Fitting a minibinder to a Bacillales DNA-binding protein

A lone arginine stands among the many glutamates of the site studied here, on a DNA-binding protein from Bacillales. The site lies mostly on strands, with a hydrophobic patch among the charges and a loop at the end of the chain.

The target, possibly one domain of the full protein: MKIKITKSGMKKDEGFFRTEFGEGRGIWCGAPVEPDTETDVEFELSELLMRWVDILPVPTSEFNTRLEGDKVVFTGVLENIEEDGTGFLRIGEGLVMFECLGEPMALGVFVEVQVRNVSIYPLSI

The starting binder, 63 residues long: SLTKRMQIALADAALAAIQAGEPDDVMYRRILEEGKEFPPEPFEQELAKFRKRLRRWRAEVAQ

This is the structural model for those sequences.
């Protein structure tokens, strides 16, 4: 997923970022980059998410990334959840992987995934 | 899903790739080809899992 780090956050290595679909916040886990440098990244969501609490169906057909208080919210298509609870959210051409528990959810529908902690890993070209 | 042999080969190749600076997707495809395995489906999801495993191994090496 292509992002730009826009400014430093309050914590060590914390940065605010923009995607094609909005804003977010996370910990930059790569070599330092100049602000506003467009970088391909992979997000890592380290929290164990609860289906129907942290992951909720929404009546939208639009991709989104946004800040809500202390949380980052990703909106996209719930592409898959594997038997072991590894889930995949499609956001445009990007893919966000997460771990989850809870009651079964329908796949192929738009959901919001909300988290407090995002780690940002630059991809090698 | 990957066999135990492929998991061991991934661990060995991850150490070498960290030292060589090889892109993760290129390394993953090379390891599969050397093991005479077809790319798993869906590839992008399996690649994301592979990258997460690499990050854990890199962190262990750095300690």
């Amino acid at each position: 997923m292509k992002i730009k780090i826009t400014k430093s956050g309050m914590k060590k290595d914390e940065g605010f970022f923009r995607t094609e679909f909005g804003e977010g916040r996370g910990i930059w886990c790569g070599a330092p980059v100049e602000p506003d440098t467009e970088t391909d990244v992979e997000f890592e969501l380290s929290e164990l998410l609860m289906r129907w609490v942290d992951i909720l169906p929404v009546p939208t057909s639009e991709f989104n990334t946004r800040l809500e208080g202390d949380k980052v919210v990703f909106t996209g298509v719930l592409e898959n959840i594997e038997e072991d609870g590894t889930g995949f959210l499609r956001i445009g051409e990007g893919l966000v992987m997460f771990e989850c528990l809870g009651e079964p959810m329908a796949l192929g529908v738009f959901v919001e995934v909300q988290v407090r902690n995002v780690s940002i890993y630059p991809l090698s070209i | 899903s990957l066999t135990k042999r492929m998991q061991i080969a991934l661990a060995d190749a991850a150490l070498a790739a960290i030292q060589a600076g090889e892109p993760d997707d290129v390394m993953y495809r090379r390891i599969l080809e050397e093991g005479k395995e077809f790319p798993p489906e869906p590839f992008e999801q399996e690649l994301a899992k592979f990258r997460k495993r690499l990050r854990r191994w890199r962190a262990e090496v750095a300690q």

Every structure and every effect on binding described here is computed, not measured.

The starting binder meets the target mainly through helix 3. Each mutant is made from the template, meaning the best design so far. Mutations are always in the binder, and target residues are marked as such, which matters because both chains begin with a Glu44.

1. Problem: In helix 3, Ala48 grazes target Glu42, Phe88 and Met97, while Arg56 has no steady partner. What does A48E/R56S do? Solution: It is predicted to be very harmful, leaving no reliable binding pose. A likely cause is a larger, negative side chain beside target Glu42 and the hydrophobic patch, though R56S may contribute.

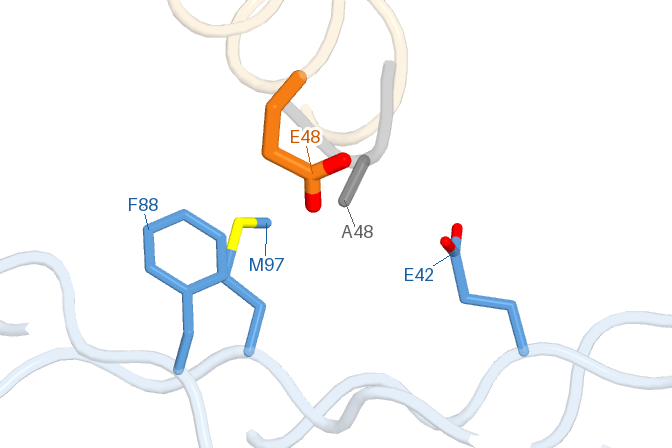
A48E laid onto the template's pose near target Glu42, Phe88 and Met97, with the old side chain gray, the new one orange and target residues blue. These views use one predicted model apiece and draw its polar contacts as dashes; the discussion ignores those that don't recur across predictions.

2. Problem: Pro23, in a loop, rests on target Ile125. Gln45, in helix 3, hydrogen-bonds to target Glu79 and Asn80 and lies against target Phe88. How does P23V/Q45K fare? Solution: The calculation disfavors it. The binder shifts, Val23 loses touch with the target, and Lys45 trades the hydrogen bonds for a salt bridge to target Glu79. The charge pair apparently cannot make up for the losses.

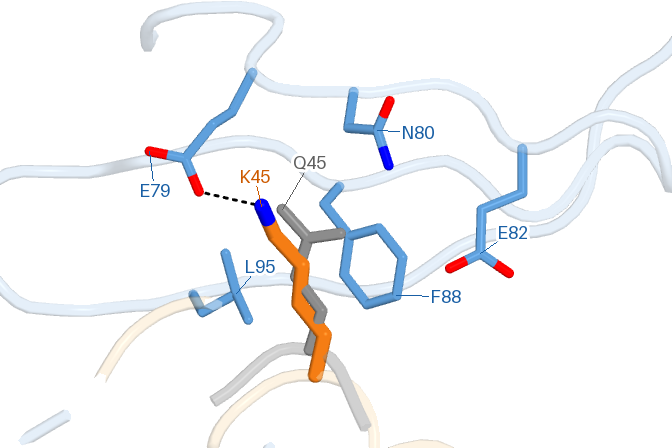
Q45K with target Glu79, Asn80 and Phe88.

3. Problem: Binder Glu44, in helix 3, forms a salt bridge with target Arg90 and touches target Leu95, while Ala48 skims the hydrophobic patch. What follows from E44I/A48Q? Solution: Binding is predicted to weaken greatly, and no dependable pose emerges. Losing a polar partner for the arginine, crowding position 48, or both could be responsible.

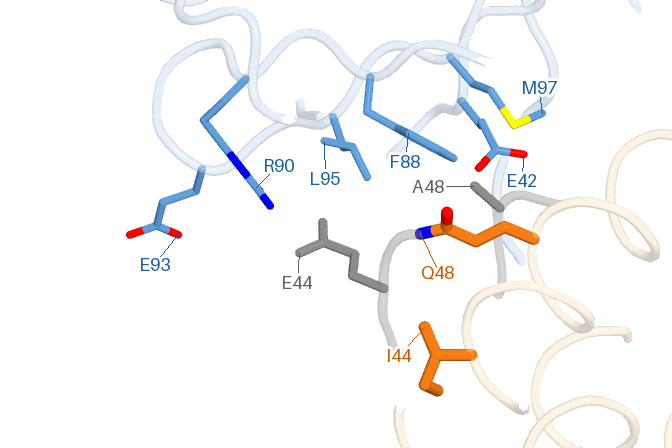
E44I/A48Q laid onto the template's pose, with target Phe88, Arg90, Leu95 and Met97.

4. Problem: Also in helix 3, Glu41 has no lasting contact, while Arg51 pairs with target Glu42 and touches target Leu123. What about E41R/R51L? Solution: It is strongly favored by the calculation and becomes the template. Arg41 forms a salt bridge with target Glu79, despite lying against the like-charged target Arg90, and Leu51 rests on target Glu42. Elsewhere, Tyr28 settles onto target Leu123 and Ile125, and Lys52 loses its bridge to target Glu99. The new anchor at 41 plausibly helps, but neither mutation is tested alone.

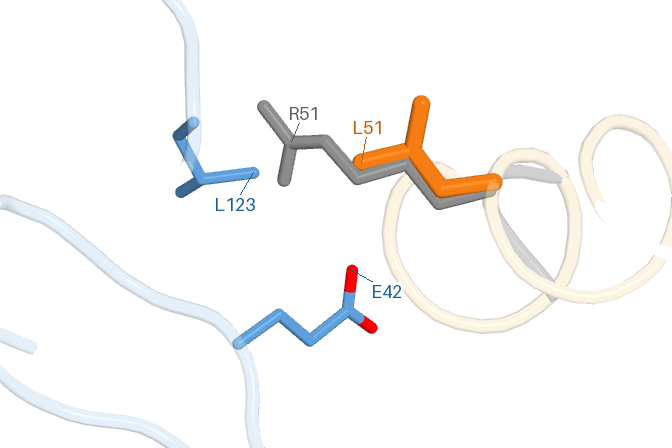
R51L with target Glu42 and Leu123.

5. Problem: Gln45 hydrogen-bonds to target Glu79 and Asn80, Ala48 now sits on target Met97, and Lys52 lies across target Glu44 and Met97. How does helix 3 take Q45D/A48R/K52S? Solution: The set is predicted to be very harmful, with no trustworthy pose. Aspartate may repel target Glu79, arginine may not fit at 48, and serine may be too short to replace lysine.

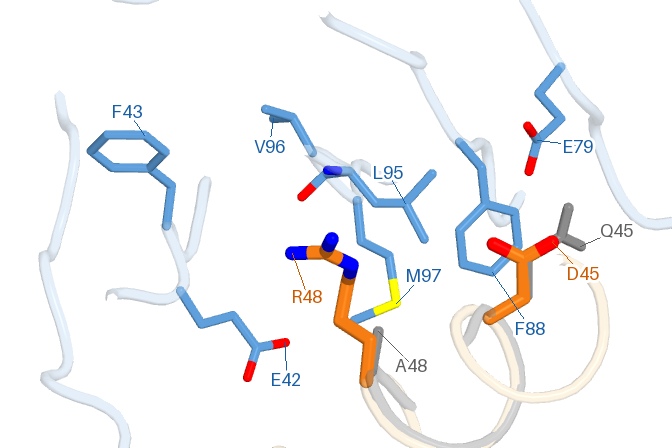
Q45D/A48R laid onto the template's pose, with target Glu42, Glu79, Phe88 and Met97.

6. Problem: Met27 and Leu32, in helix 2, have no regular contact with the target. Does M27L/L32R matter? Solution: It is predicted to be harmless but no improvement, so the template stays. Leu27 remains unengaged and Arg32 only brushes target Asp40. Lys52 regains its bridge to target Glu99 while Tyr28 leaves target Ile125, perhaps an even trade.

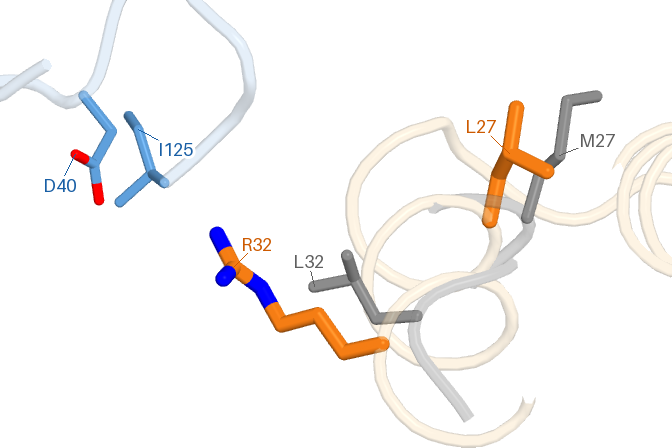
M27L/L32R with target Asp40 and Ile125.

7. Problem: Asp25, in helix 2, touches target Ser124. Arg55, in helix 3, bridges to target Glu42 and Glu44 and leans on target Tyr121. What does D25S/R55K bring? Solution: Predicted binding weakens sharply. Ser25 just reaches target Ile125. Lys55 keeps target Glu44 and Tyr121 but loses target Glu42, and Lys52 moves from target Glu44 to target Glu99. Arginine's broad, flat tip may offer something that charge alone cannot, although D25S could share the blame.

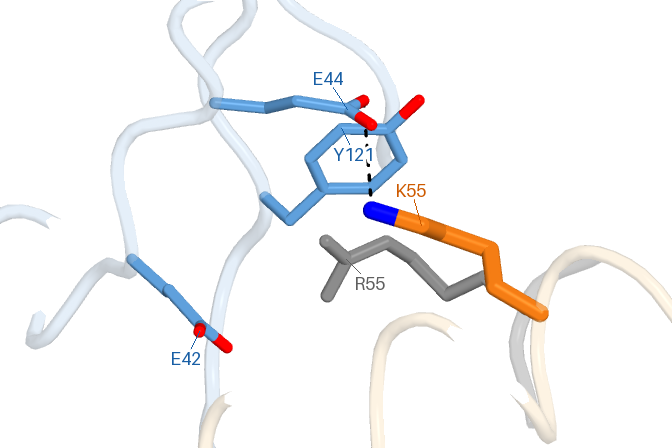
R55K with target Glu42, Glu44 and Tyr121.

8. Problem: With Asp25 against target Ser124 and Glu34, also in helix 2, unengaged, what is the effect of D25E/E34K? Solution: The calculation is essentially indifferent, and the template is kept. Glu25 touches target Ile125 instead, and Lys34 finds no partner, suggesting some latitude at both positions.

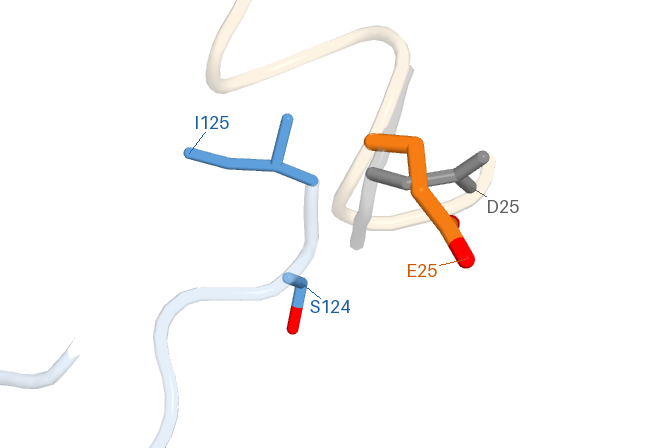
D25E with target Ser124 and Ile125.

9. Problem: Asp25 still meets target Ser124, and Arg55 target Glu42, Glu44 and Tyr121. How does D25G/R55A compare? Solution: It is heavily disfavored, and the calculation cannot place the binder with confidence. Alanine cannot form the arginine's salt bridges, and glycine may also loosen helix 2.

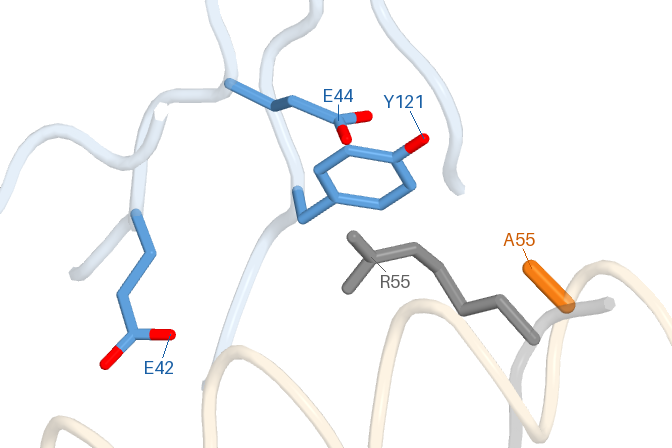
R55A with target Glu42, Glu44 and Tyr121.

10. Problem: Leu2, in helix 1, has no steady contact, Asp25 touches target Ser124, and Tyr28, in helix 2, lies on target Leu123 and Ile125. What comes of L2R/D25W/Y28N? Solution: It is predicted to be helpful, and all three mutations are carried forward. Trp25 covers target Ser124 and Ile125, Asn28 hydrogen-bonds to the backbone of target Ser124, and Arg2 stays unengaged. A broad ring and a backbone hydrogen bond together probably hold the target's terminal loop better.

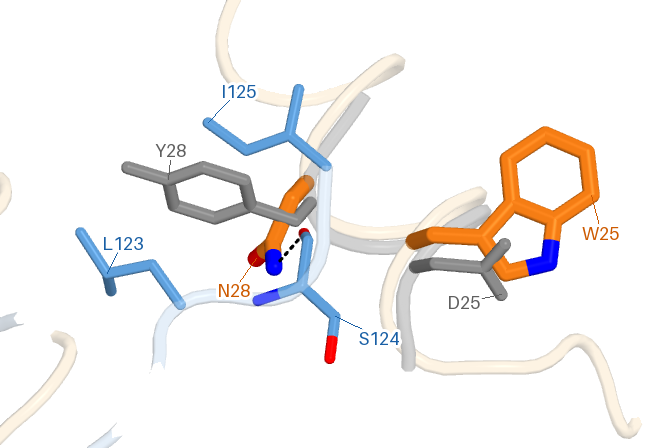
D25W/Y28N with target Leu123, Ser124 and Ile125.

11. Problem: Asp24, in helix 2, grazes target Ser124, while Arg55 holds target Glu42, Glu44 and Tyr121. What happens with D24L/R55P? Solution: A large loss of binding is predicted, with no credible pose. Proline removes the charge and lacks the backbone hydrogen that a helix needs, making it the likelier culprit.

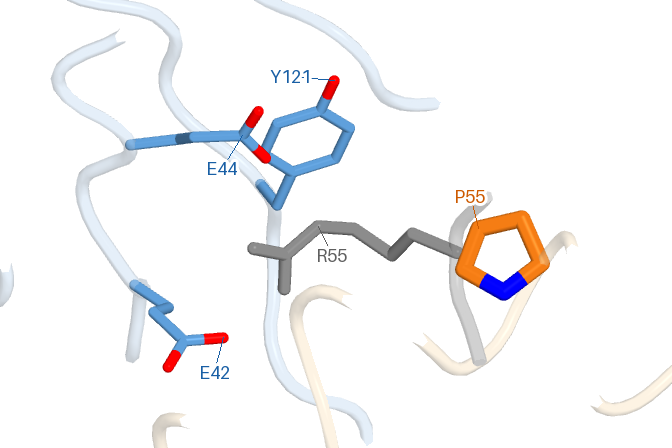
R55P laid onto the template's pose, with target Glu42, Glu44 and Tyr121.

12. Problem: Lys52 lies on target Glu44 and Met97, one helical turn from Arg55 and its salt bridges. Where does K52R/R55I lead? Solution: The calculation strongly disfavors it. Arg52 takes over the bridge to target Glu44, while Ile55 keeps only target Tyr121. Asn28 loses its backbone hydrogen bond, and Ala48 lifts off target Met97. An arginine at 52 seems unable to stand in for one at 55, perhaps because it seats the binder differently.

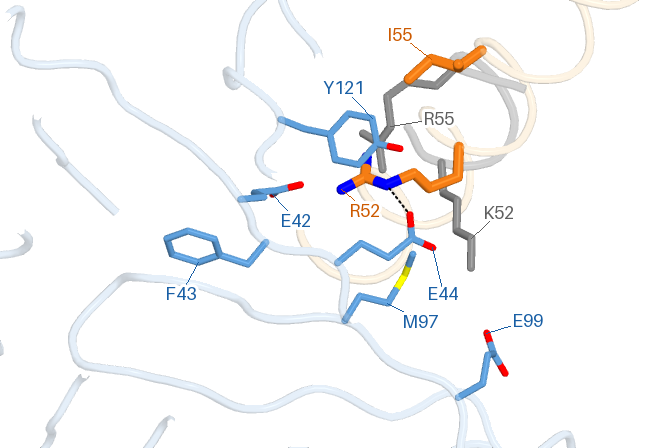
K52R/R55I with target Glu42, Glu44, Met97 and Tyr121.

13. Problem: Trp25 and Asn28 hold the target's terminal loop, and Arg41 pairs with target Glu79. What does W25D/N28Y/R41E do? Solution: It is predicted to be very harmful, and no reliable pose remains. Mutant 4 fares well with Asp25 and Tyr28, so suspicion falls on a negative Glu41 near target Glu79. Yet the starting binder finds a pose with all three residues, so context, perhaps Leu51 in place of arginine, appears to matter.

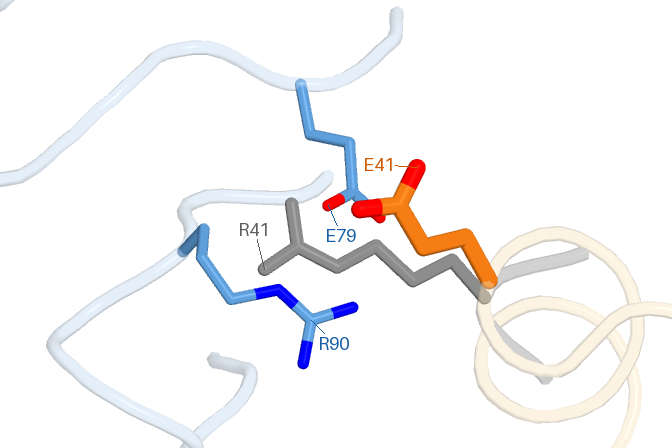
R41E laid onto the template's pose, with target Glu79 and Arg90.

14. Problem: Asp24 brushes target Ser124, and binder Glu44 bridges to target Arg90 while touching target Leu95. How does D24E/E44Q turn out? Solution: It is predicted to strengthen binding and becomes the template. Glu24 remains marginal, while Gln44 hydrogen-bonds to target Arg90 and the backbone of target Glu93 and keeps target Leu95. Asn28 and Leu51 gain target Leu123, and Arg29 gains target Ile125, although Arg55 loses its bridge to target Glu42. A neutral amide plausibly satisfies the lone arginine without bringing negative charge to an acidic surface, though E44Q is not tested alone.

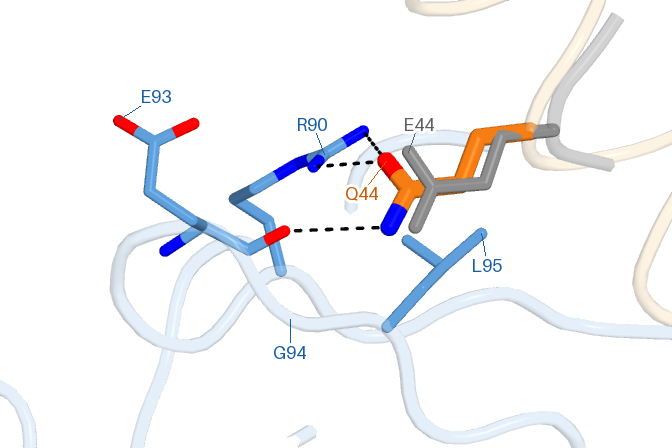
E44Q with target Arg90, Glu93, Gly94 and Leu95.

15. Problem: Arg29, in helix 2, touches target Ile125, and Lys52 lies on target Glu44 and Met97. What about R29I/K52M? Solution: This pair is strongly disfavored by the calculation and yields no convincing pose. Both mutations remove positive charge, which may attract this acidic target even without a salt bridge.

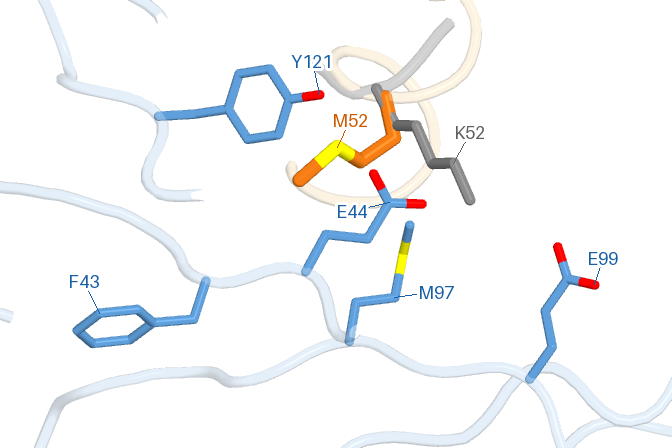
K52M with target Glu44, Met97, Glu99 and Tyr121.

16. Problem: Leu32 skims target Leu123 and Ile125, Arg55 leans on target Tyr121, and both Arg55 and Arg56 now bridge to target Glu44. How does L32V/R55Y/R56E fare? Solution: It is predicted to weaken binding greatly, leaving the binder without a dependable placement. Removing both arginines and setting a glutamate near target Glu44 probably turns attraction into repulsion.

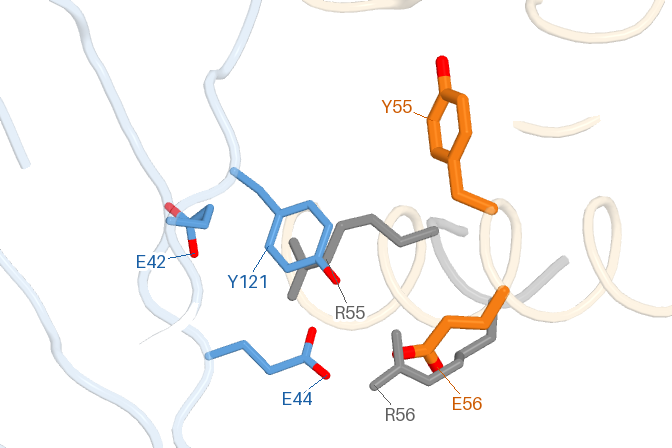
R55Y/R56E laid onto the template's pose, with target Glu42, Glu44 and Tyr121.

The best design is mutant 14, which carries L2R/D24E/D25W/Y28N/E41R/E44Q/R51L relative to the start. The calculation favors it over the starting binder by a wide margin and models its interface with confidence.

Its sequence: SRTKRMQIALADAALAAIQAGEPEWVMNRRILEEGKEFPPRPFQQELAKFLKRLRRWRAEVAQ

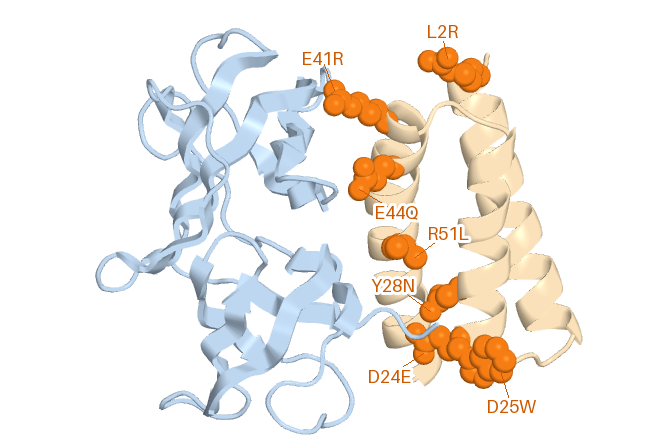
The whole final complex, with the target pale blue, the binder pale orange and side chains that differ from the start as orange spheres.

The predictions favor a positively charged helix laid across the target's acidic strands. Arg41 pairs with target Glu79, Lys49 with target Glu82, and Arg55 and Arg56 with target Glu44, with Lys52 alongside. Among these charges, they favor neutral amides at 44 and 45, hydrogen-bonding to target Arg90 and to target Glu79 and Asn80 respectively. A small alanine at 48 fits over target Met97, and leucine at 51 meets target Glu42 and Leu123. On helix 2, the favored combination for the target's terminal loop is a large aromatic at 25 and a backbone-binding asparagine at 28.

Because the mutations come in groups, each of these preferences is an inference. Still, the predictions disfavor every mutant that replaces Arg55, Lys52 or Gln45, or enlarges Ala48, and they argue against adding acidic side chains opposite the target's glutamates.